# Mutating a minibinder against a DUF2124 domain-containing protein

Target, a DUF2124 domain-containing protein from Methanosarcinaceae (possibly a single domain of it): MPIINTSQGVGGILNSFKGLIDGVEKITFVGTPGFCTPFAELLGFVVRDKKLAFIPNLDFEKARSISMTPEGIQLGEPIDAHADTVVLLGGLAMPKIGVSPEKAKEITEKVLEGSAKRKIIGVCFQAMFTLQKWDEIINFDYIINADLAVEVLQP

Starting minibinder, 89 residues: SFKEEMKPVIEEVMDKAKPENKDEVIDSLMEALLAKVKEILGKEDAKEMLKKTRGTFKKMADIFGETEEGLKMAIEMIVDFMEWWVENN

Folding the sequences together gives this model.
Amino acid sequence: MPIINTSQGVGGILNSFKGLIDGVEKITFVGTPGFCTPFAELLGFVVRDKKLAFIPNLDFEKARSISMTPEGIQLGEPIDAHADTVVLLGGLAMPKIGVSPEKAKEITEKVLEGSAKRKIIGVCFQAMFTLQKWDEIINFDYIINADLAVEVLQP
Amino acid sequence: SFKEEMKPVIEEVMDKAKPENKDEVIDSLMEALLAKVKEILGKEDAKEMLKKTRGTFKKMADIFGETEEGLKMAIEMIVDFMEWWVENN
């Protein structure tokens, strides 16, 4: 899968994501509750002008909105998870989570059911989708992959 | 840059970053970030920053902070996001 752009840090992720969903009206995120939730909230914050849903653990019927509240951006009320754009979060692909890419593909197709303007985006750290070969099962249109660097600085 | 100005604080927070200290470490980081945002963007923008981000950052620390490496990764993501915030607000 060819690299079409590179940038740095969480800001690079956010700016890249914003560019990929320009003109999109509704986005459904799919991830693990807890582990993926804060990351879905950060991405959702950047594009909070859009309608946002989050599907936990591939459970379509348990989708919740992502909304800005007086206490900040967070998961909100139950919502219909059908959308033209689906974002798969890389926490799903961690081996210890035990999620199959085939099941994730099924949920992706359910989100996109009836859509004429399908877009499938992966967002992950440490190449999780490609290392776990999820890109061989799921037809991602784009994958935003970020490596996180940790520096130990001595004064 | 924002990261360059925050470097001494980030180093201090990273030195203290242990799973058993994660709440204290994140509270210290958020306090320092608030002070810097007040300096750069003013009091009202700093209050809005804290209001909109604290819950998410505490979730990140809780989830990733089960290991020292994970907690340090969470701190880096928080700092990166705050840099983005300052640049875009």
């Amino acid at each position: 899968m060819p690299i079409i752009n590179t940038s740095q840090g969480v800001g690079g992720i956010l700016n890249s994501f914003k560019g990929l969903i320009d003109g999109v009206e509704k986005i459904t995120f799919v991830g693990t509750p807890g582990f993926c939730t804060p990351f879905a909230e950060l991405l959702g914050f950047v594009v909070r002008d859009k309608k946002l849903a989050f599907i936990p653990n591939l459970d379509f019927e348990k989708a919740r909105s992502i909304s800005m509240t007086p206490e900040g951006i967070q998961l909100g009320e139950p919502i219909d998870a059908h959308a033209d754009t689906v974002v798969l979060l890389g926490g799903l692909a961690m081996p210890k989570i035990g999620v199959s890419p085939e099941k994730a593909k099924e949920i992706t197709e359910k989100v996109l059911e009836g859509s004429a303007k399908r877009k499938i985006i992966g967002v992950c750290f440490q190449a999780m989708f490609t290392l776990q070969k999820w890109d061989e099962i799921i037809n991602f249109d784009y994958i935003i992959n970020a490596d996180l660097a940790v520096e130990v600085l001595q004064p | 840059s924002f990261k360059e100005e925050m470097k001494p604080v980030i180093e201090e927070v990273m030195d203290k970053a242990k799973p058993e200290n994660k709440d204290e470490v994140i509270d210290s980081l958020m306090e320092a970030l608030l002070a810097k945002v007040k300096e750069i963007l003013g009091k009202e923008d700093a209050k809005e920053m804290l209001k909109k981000t604290r819950g998410t950052f505490k979730k990140m620390a809780d989830i990733f902070g089960e290991t020292e490496e994970g907690l340090k990764m969470a701190i880096e993501m928080i700092v990166d996001f705050m840099e983005w915030w300052v640049e875009n607000n």

The site is mostly helical. The target's F35, P38, F39, L42 and F45 form a nonpolar surface that continues across V10, L14 and V46, with the charged E41 and R48 and the strand residues M68 and I73 nearby. The binder meets this surface with helices 3 and 4.

Every structure and outcome here is a prediction, with no laboratory measurement behind it. Each mutant is made from, and compared with, the best design so far, called the parent.

## K51M/T53V

K51M/T53V outperforms the starting design in silico by a wide margin and becomes the parent. On helix 3, T53 has no steady partner, whereas valine rests against the target's F45. K51 leans on the target's P70, which methionine only grazes. Covering an aromatic ring with a nonpolar side chain may help, as may removing a charge, but the effects cannot be separated.

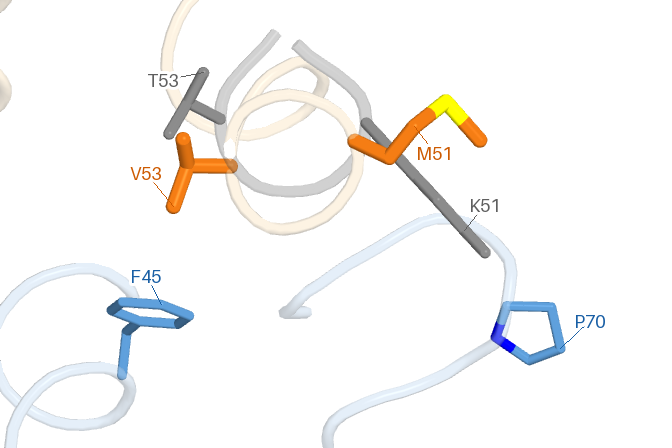
K51M/T53V beside the target's F45 and P70, with old side chains in gray, new ones in orange and target residues in blue. Throughout, dashed lines are the polar contacts of just the one model drawn; the text counts only contacts that most of the models share.

## M49E

M49E leaves the modelled interface about as good as before, so the parent stays. Methionine makes no lasting target contact, while glutamate reaches the target's F45 and forms a salt bridge with R48. Meanwhile the binder's K52 leaves F45 and its T56 leaves the target's L42, so gains and losses may cancel.

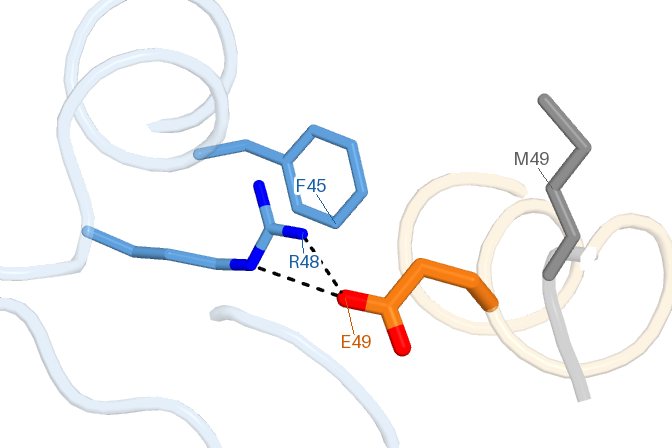
M49E with the target's F45 and R48.

## M51L/K52Y/I63K

M51L/K52Y/I63K is less likely to bind, by the model, and is dropped. Leucine touches the target's P70, and tyrosine keeps the contacts of K52 with the target's F45, M68 and I73. At position 63, isoleucine covers the target's G34, F35 and P38, but lysine retains only G34. Losing that nonpolar cover is a plausible cause, though it is not tested alone.

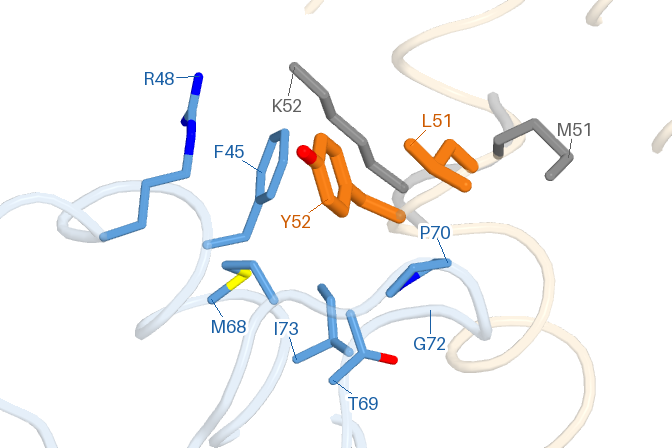
K52Y and M51L near the target's F45, M68, P70 and I73.

## T56H

With T56H, the modelled interface deteriorates sharply, and the parent is kept. Threonine nestles among the target's P38, E41 and L42 and hydrogen-bonds to E41. The mutant cannot be placed reliably on the target, so its contacts are unknown. A rigid, polar ring may fit this spot poorly.

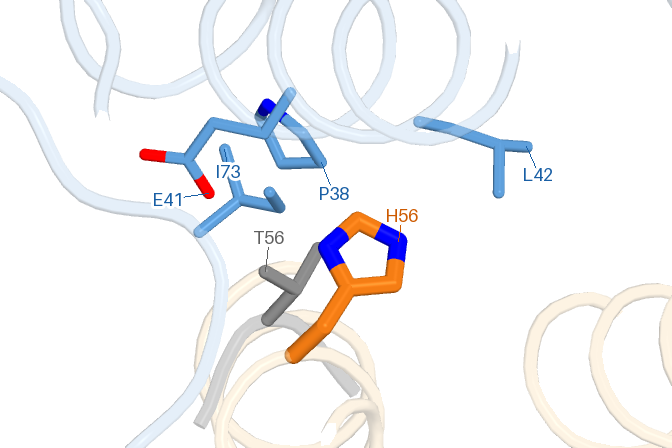
T56H among the target's P38, E41, L42 and I73.

## V53D/K59L/D80A

V53D/K59L/D80A heavily underperforms in silico and is discarded. In the parent, V53 meets the target's F45, K59 forms a salt bridge with its E41, and D80 lies against its V10. No trustworthy arrangement emerges for the mutant. Leucine cannot make the salt bridge and aspartate would put a charge beside an aromatic ring, so either could contribute.

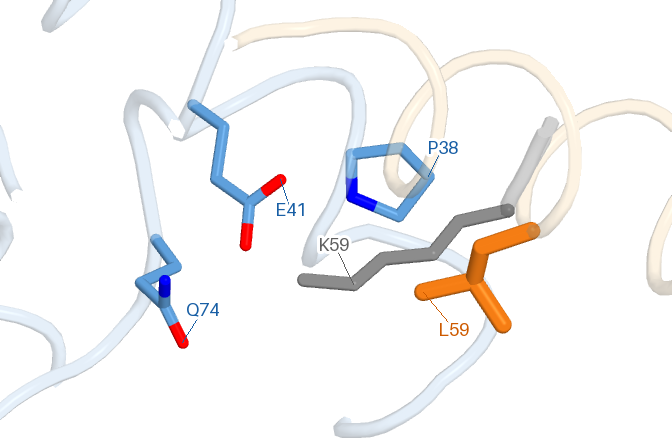
K59L, with the mutant laid onto the parent's pose, near the target's P38, E41 and Q74.

## T56D/F57I/M77I

T56D/F57I/M77I is far less likely to bind, by the model, and is not kept. The parent's T56 hydrogen-bonds to the target's E41, while F57 brushes the target's L42 and M77 touches its V10. The mutant's placement is too uncertain to interpret. Repulsion between D56 and E41 is one possibility, but the isoleucines may also matter.

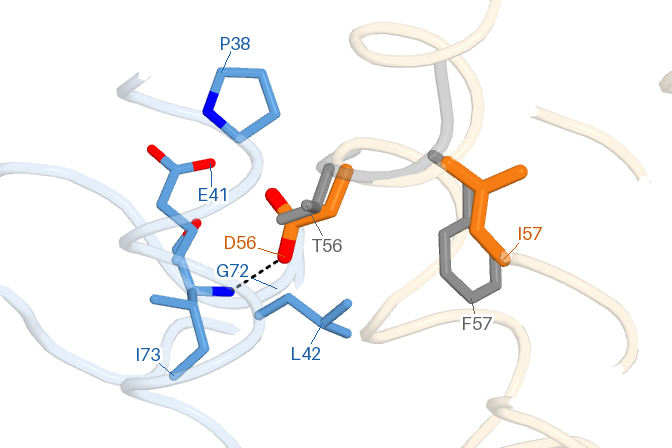
T56D and F57I near the target's P38, E41 and L42.

## K59H

K59H underperforms the parent in silico, so lysine stays. Histidine touches the target's T37 and P38, but replaces the salt bridge to E41 with a hydrogen bond. The binder's K52 also loses its backbone hydrogen bond to the target's I73. A long, positive side chain probably suits E41 better than a shorter, mostly neutral one.

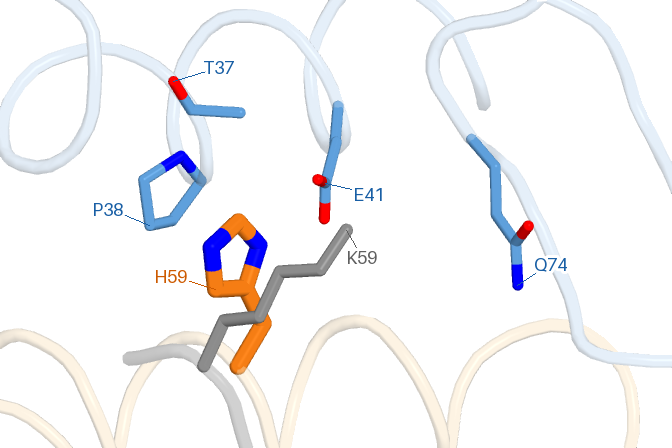
K59H beside the target's T37, P38 and E41.

## M77V

M77V performs on a par with the parent in silico and is not adopted. Both side chains reach from helix 4 to the target's V10, which suggests that a smaller nonpolar residue is enough for this contact.

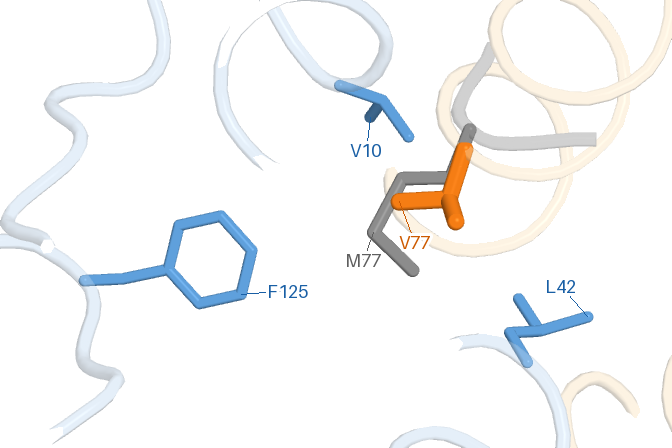
M77V with the target's V10, L42 and F125.

## V53T/T56V/F57W

With V53T/T56V/F57W, the modelled interface improves, giving a new parent. Tryptophan settles against the target's L42, which phenylalanine only skims. V56 stays against the target's P38 and E41 but gives up the hydrogen bond and the L42 contact. Position 53 returns to threonine and still touches the target's F45.

Elsewhere, the binder's M60 gains the target's F39, and its K52 is no longer near the like-charged R48. The larger ring at 57 may fill the interface better, though this mutant alone cannot assign credit.

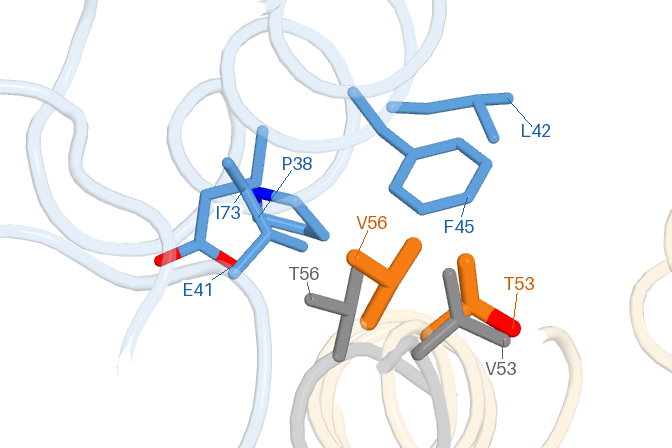
T56V and V53T near the target's P38, E41, L42 and F45.

## M49E, alongside V53T/T56V/F57W

M49E on this parent is more likely to bind, by the model, and is carried forward. Position 49 trades contact with the target's F45 for a salt bridge to R48. On helix 4, W84 gains the target's K18 and W85 picks up F45.

The same mutation made the same salt bridge earlier without a net gain. Its value seems to depend on how the surrounding residues settle, so a neutral mutation can be worth revisiting after its neighbours change.

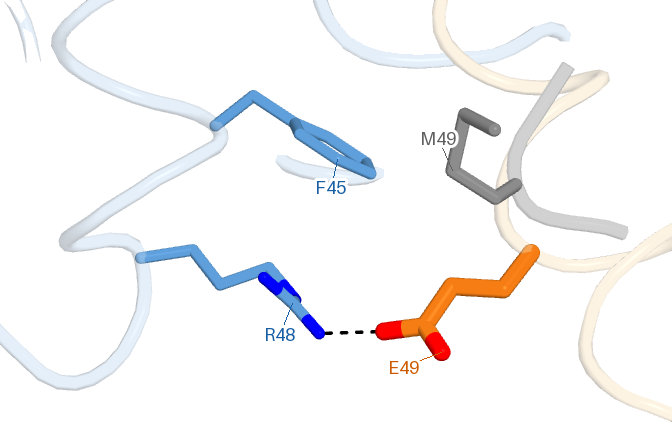
M49E beside the target's F45 and R48.

## W57L

W57L underperforms severely in silico, and tryptophan is retained. Leucine has no stable contact with the target's L42, and although the binder's V56 now reaches that residue, the backbone bond from its K52 to the target's I73 disappears. This single mutation shows that position 57 matters in the model, perhaps because a large ring also helps seat the rest of helix 3.

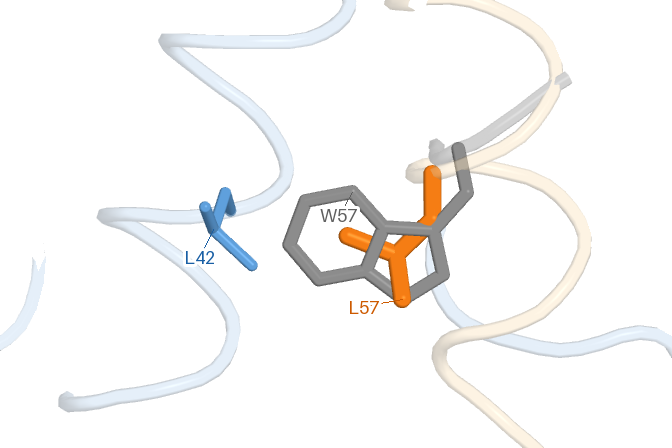
W57L next to the target's L42.

## E4I/K52L/D80Q

E4I/K52L/D80Q is about as likely to bind as the parent, by the model, and does not replace it. Position 4, on helix 1, makes no steady target contact. L52 preserves the contacts with the target's M68 and G72 and the bond to I73, which uses only backbone atoms. Q80 adds a hydrogen bond to the backbone of the target's V10, with no evident benefit.

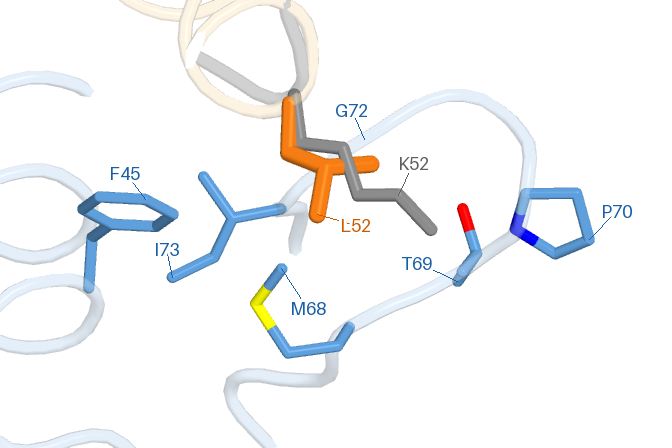
K52L near the target's M68, G72 and I73.

## D80L/F81L

D80L/F81L makes the modelled interface deteriorate greatly and is set aside. F81 spans the target's L14, L42 and F45, whereas leucine misses L14. L80 touches the target's G11 as well as V10, but the binder's M77 loses V10. Shrinking the aromatic residue is a likely cause, although removing the charge at 80 could share the blame.

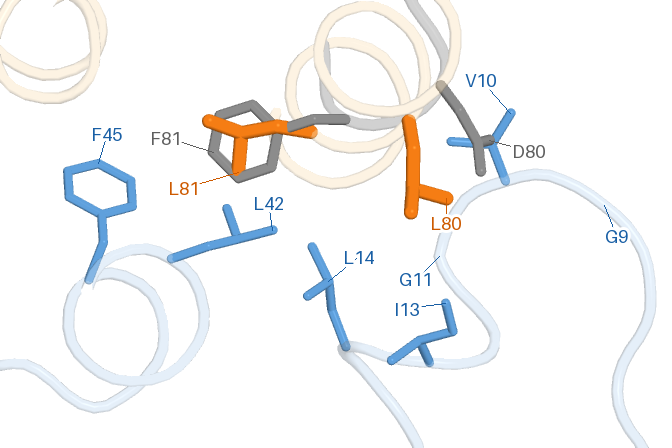
F81L and D80L with the target's V10, G11, L14, L42 and F45.

## E49D/L50M/F64Y

E49D/L50M/F64Y is much less likely to bind, by the model, so the parent stands. The shorter aspartate loses the salt bridge to the target's R48, and M50 gives up leucine's contact with F45. Tyrosine hydrogen-bonds to the backbone of the target's F35 but no longer touches F39. Each mutation removes something, and any of those losses could matter.

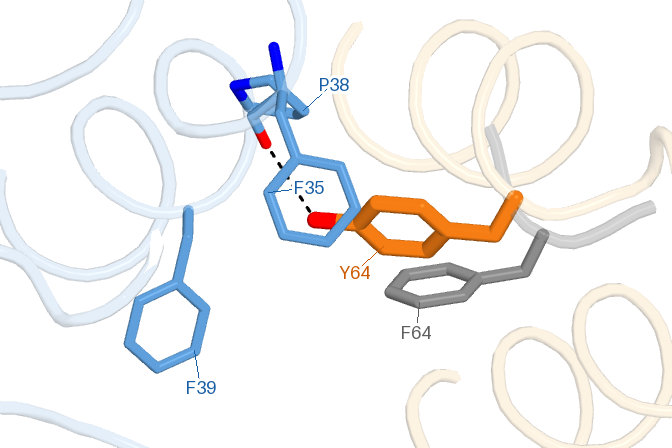
F64Y beside the target's F35, P38 and F39.

## I10Q/D80K

I10Q/D80K underperforms in silico and is left behind. The binder's position 10 has no steady target contact in either form, and K80 touches the target's V10 as aspartate does. The contacts do not explain the decline; glutamine might disturb the binder's own packing around helix 1, or the charge reversal might be unfavorable.

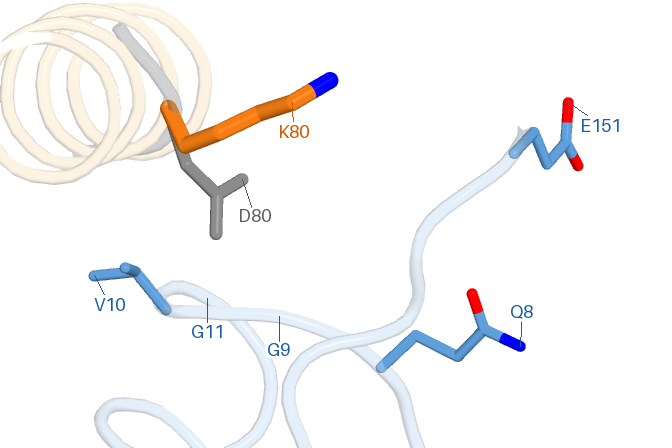
D80K near the target's G9, V10 and G11.

## V56L/M73Q

V56L/M73Q makes little difference in silico, and the parent remains. Leucine adds the target's L42 to valine's contacts with P38 and E41. Glutamine only grazes the target's L148, where methionine sits against it, and the binder's F64 loses the target's F35. These changes may offset each other, or each may be minor.

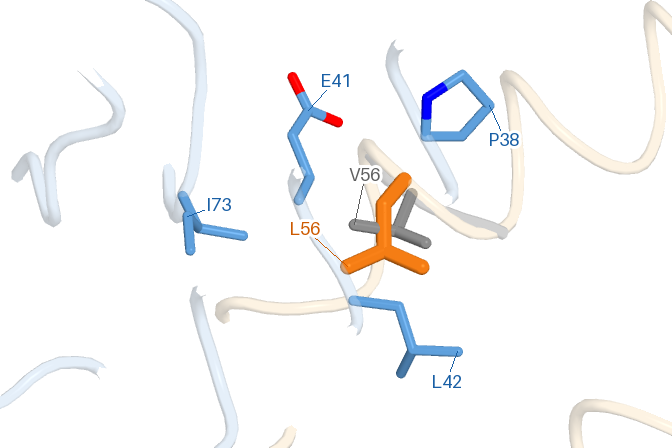
V56L among the target's P38, E41, L42 and I73.

## The final design

The best design overall is M49E/K51M/T56V/F57W, with position 53 back at its original threonine. It far outperforms the starting design in silico, and its interface is predicted with confidence.

Final sequence: SFKEEMKPVIEEVMDKAKPENKDEVIDSLMEALLAKVKEILGKEDAKEELMKTRGVWKKMADIFGETEEGLKMAIEMIVDFMEWWVENN

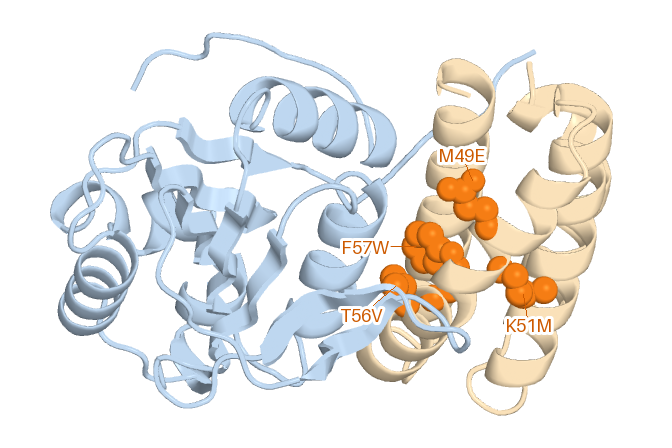
The final complex, with the target in pale blue, the binder in pale orange and side chains that differ from the start as orange spheres.

## What this target wants from a binder

The predictions favor broad nonpolar coverage. On helix 3, a large aromatic at 57 meets the target's L42, while M60, I63 and F64 cover its F35, P38 and F39. On helix 4, F81 spans the target's L14, L42 and F45, W84 lies over L14 and V46 and hydrogen-bonds to N15, and W85 adds to the cover on F45.

Around this core, they favor long, complementary charges: lysine at 59 for the target's E41 and, in the final background, glutamate at 49 for its R48. Position 56 accommodates threonine, valine or leucine, and there appears to be some latitude at 52 and 77.

The clearest things to avoid, by the model, are histidine at 56 or 59 and leucine at 57. Combined mutants also cast suspicion on aspartate at 49, 53 or 56, lysine at 63, tyrosine at 64 and leucine at 81. An added hydrogen bond or salt bridge does not guarantee a predicted gain, so judge it together with the packing around it.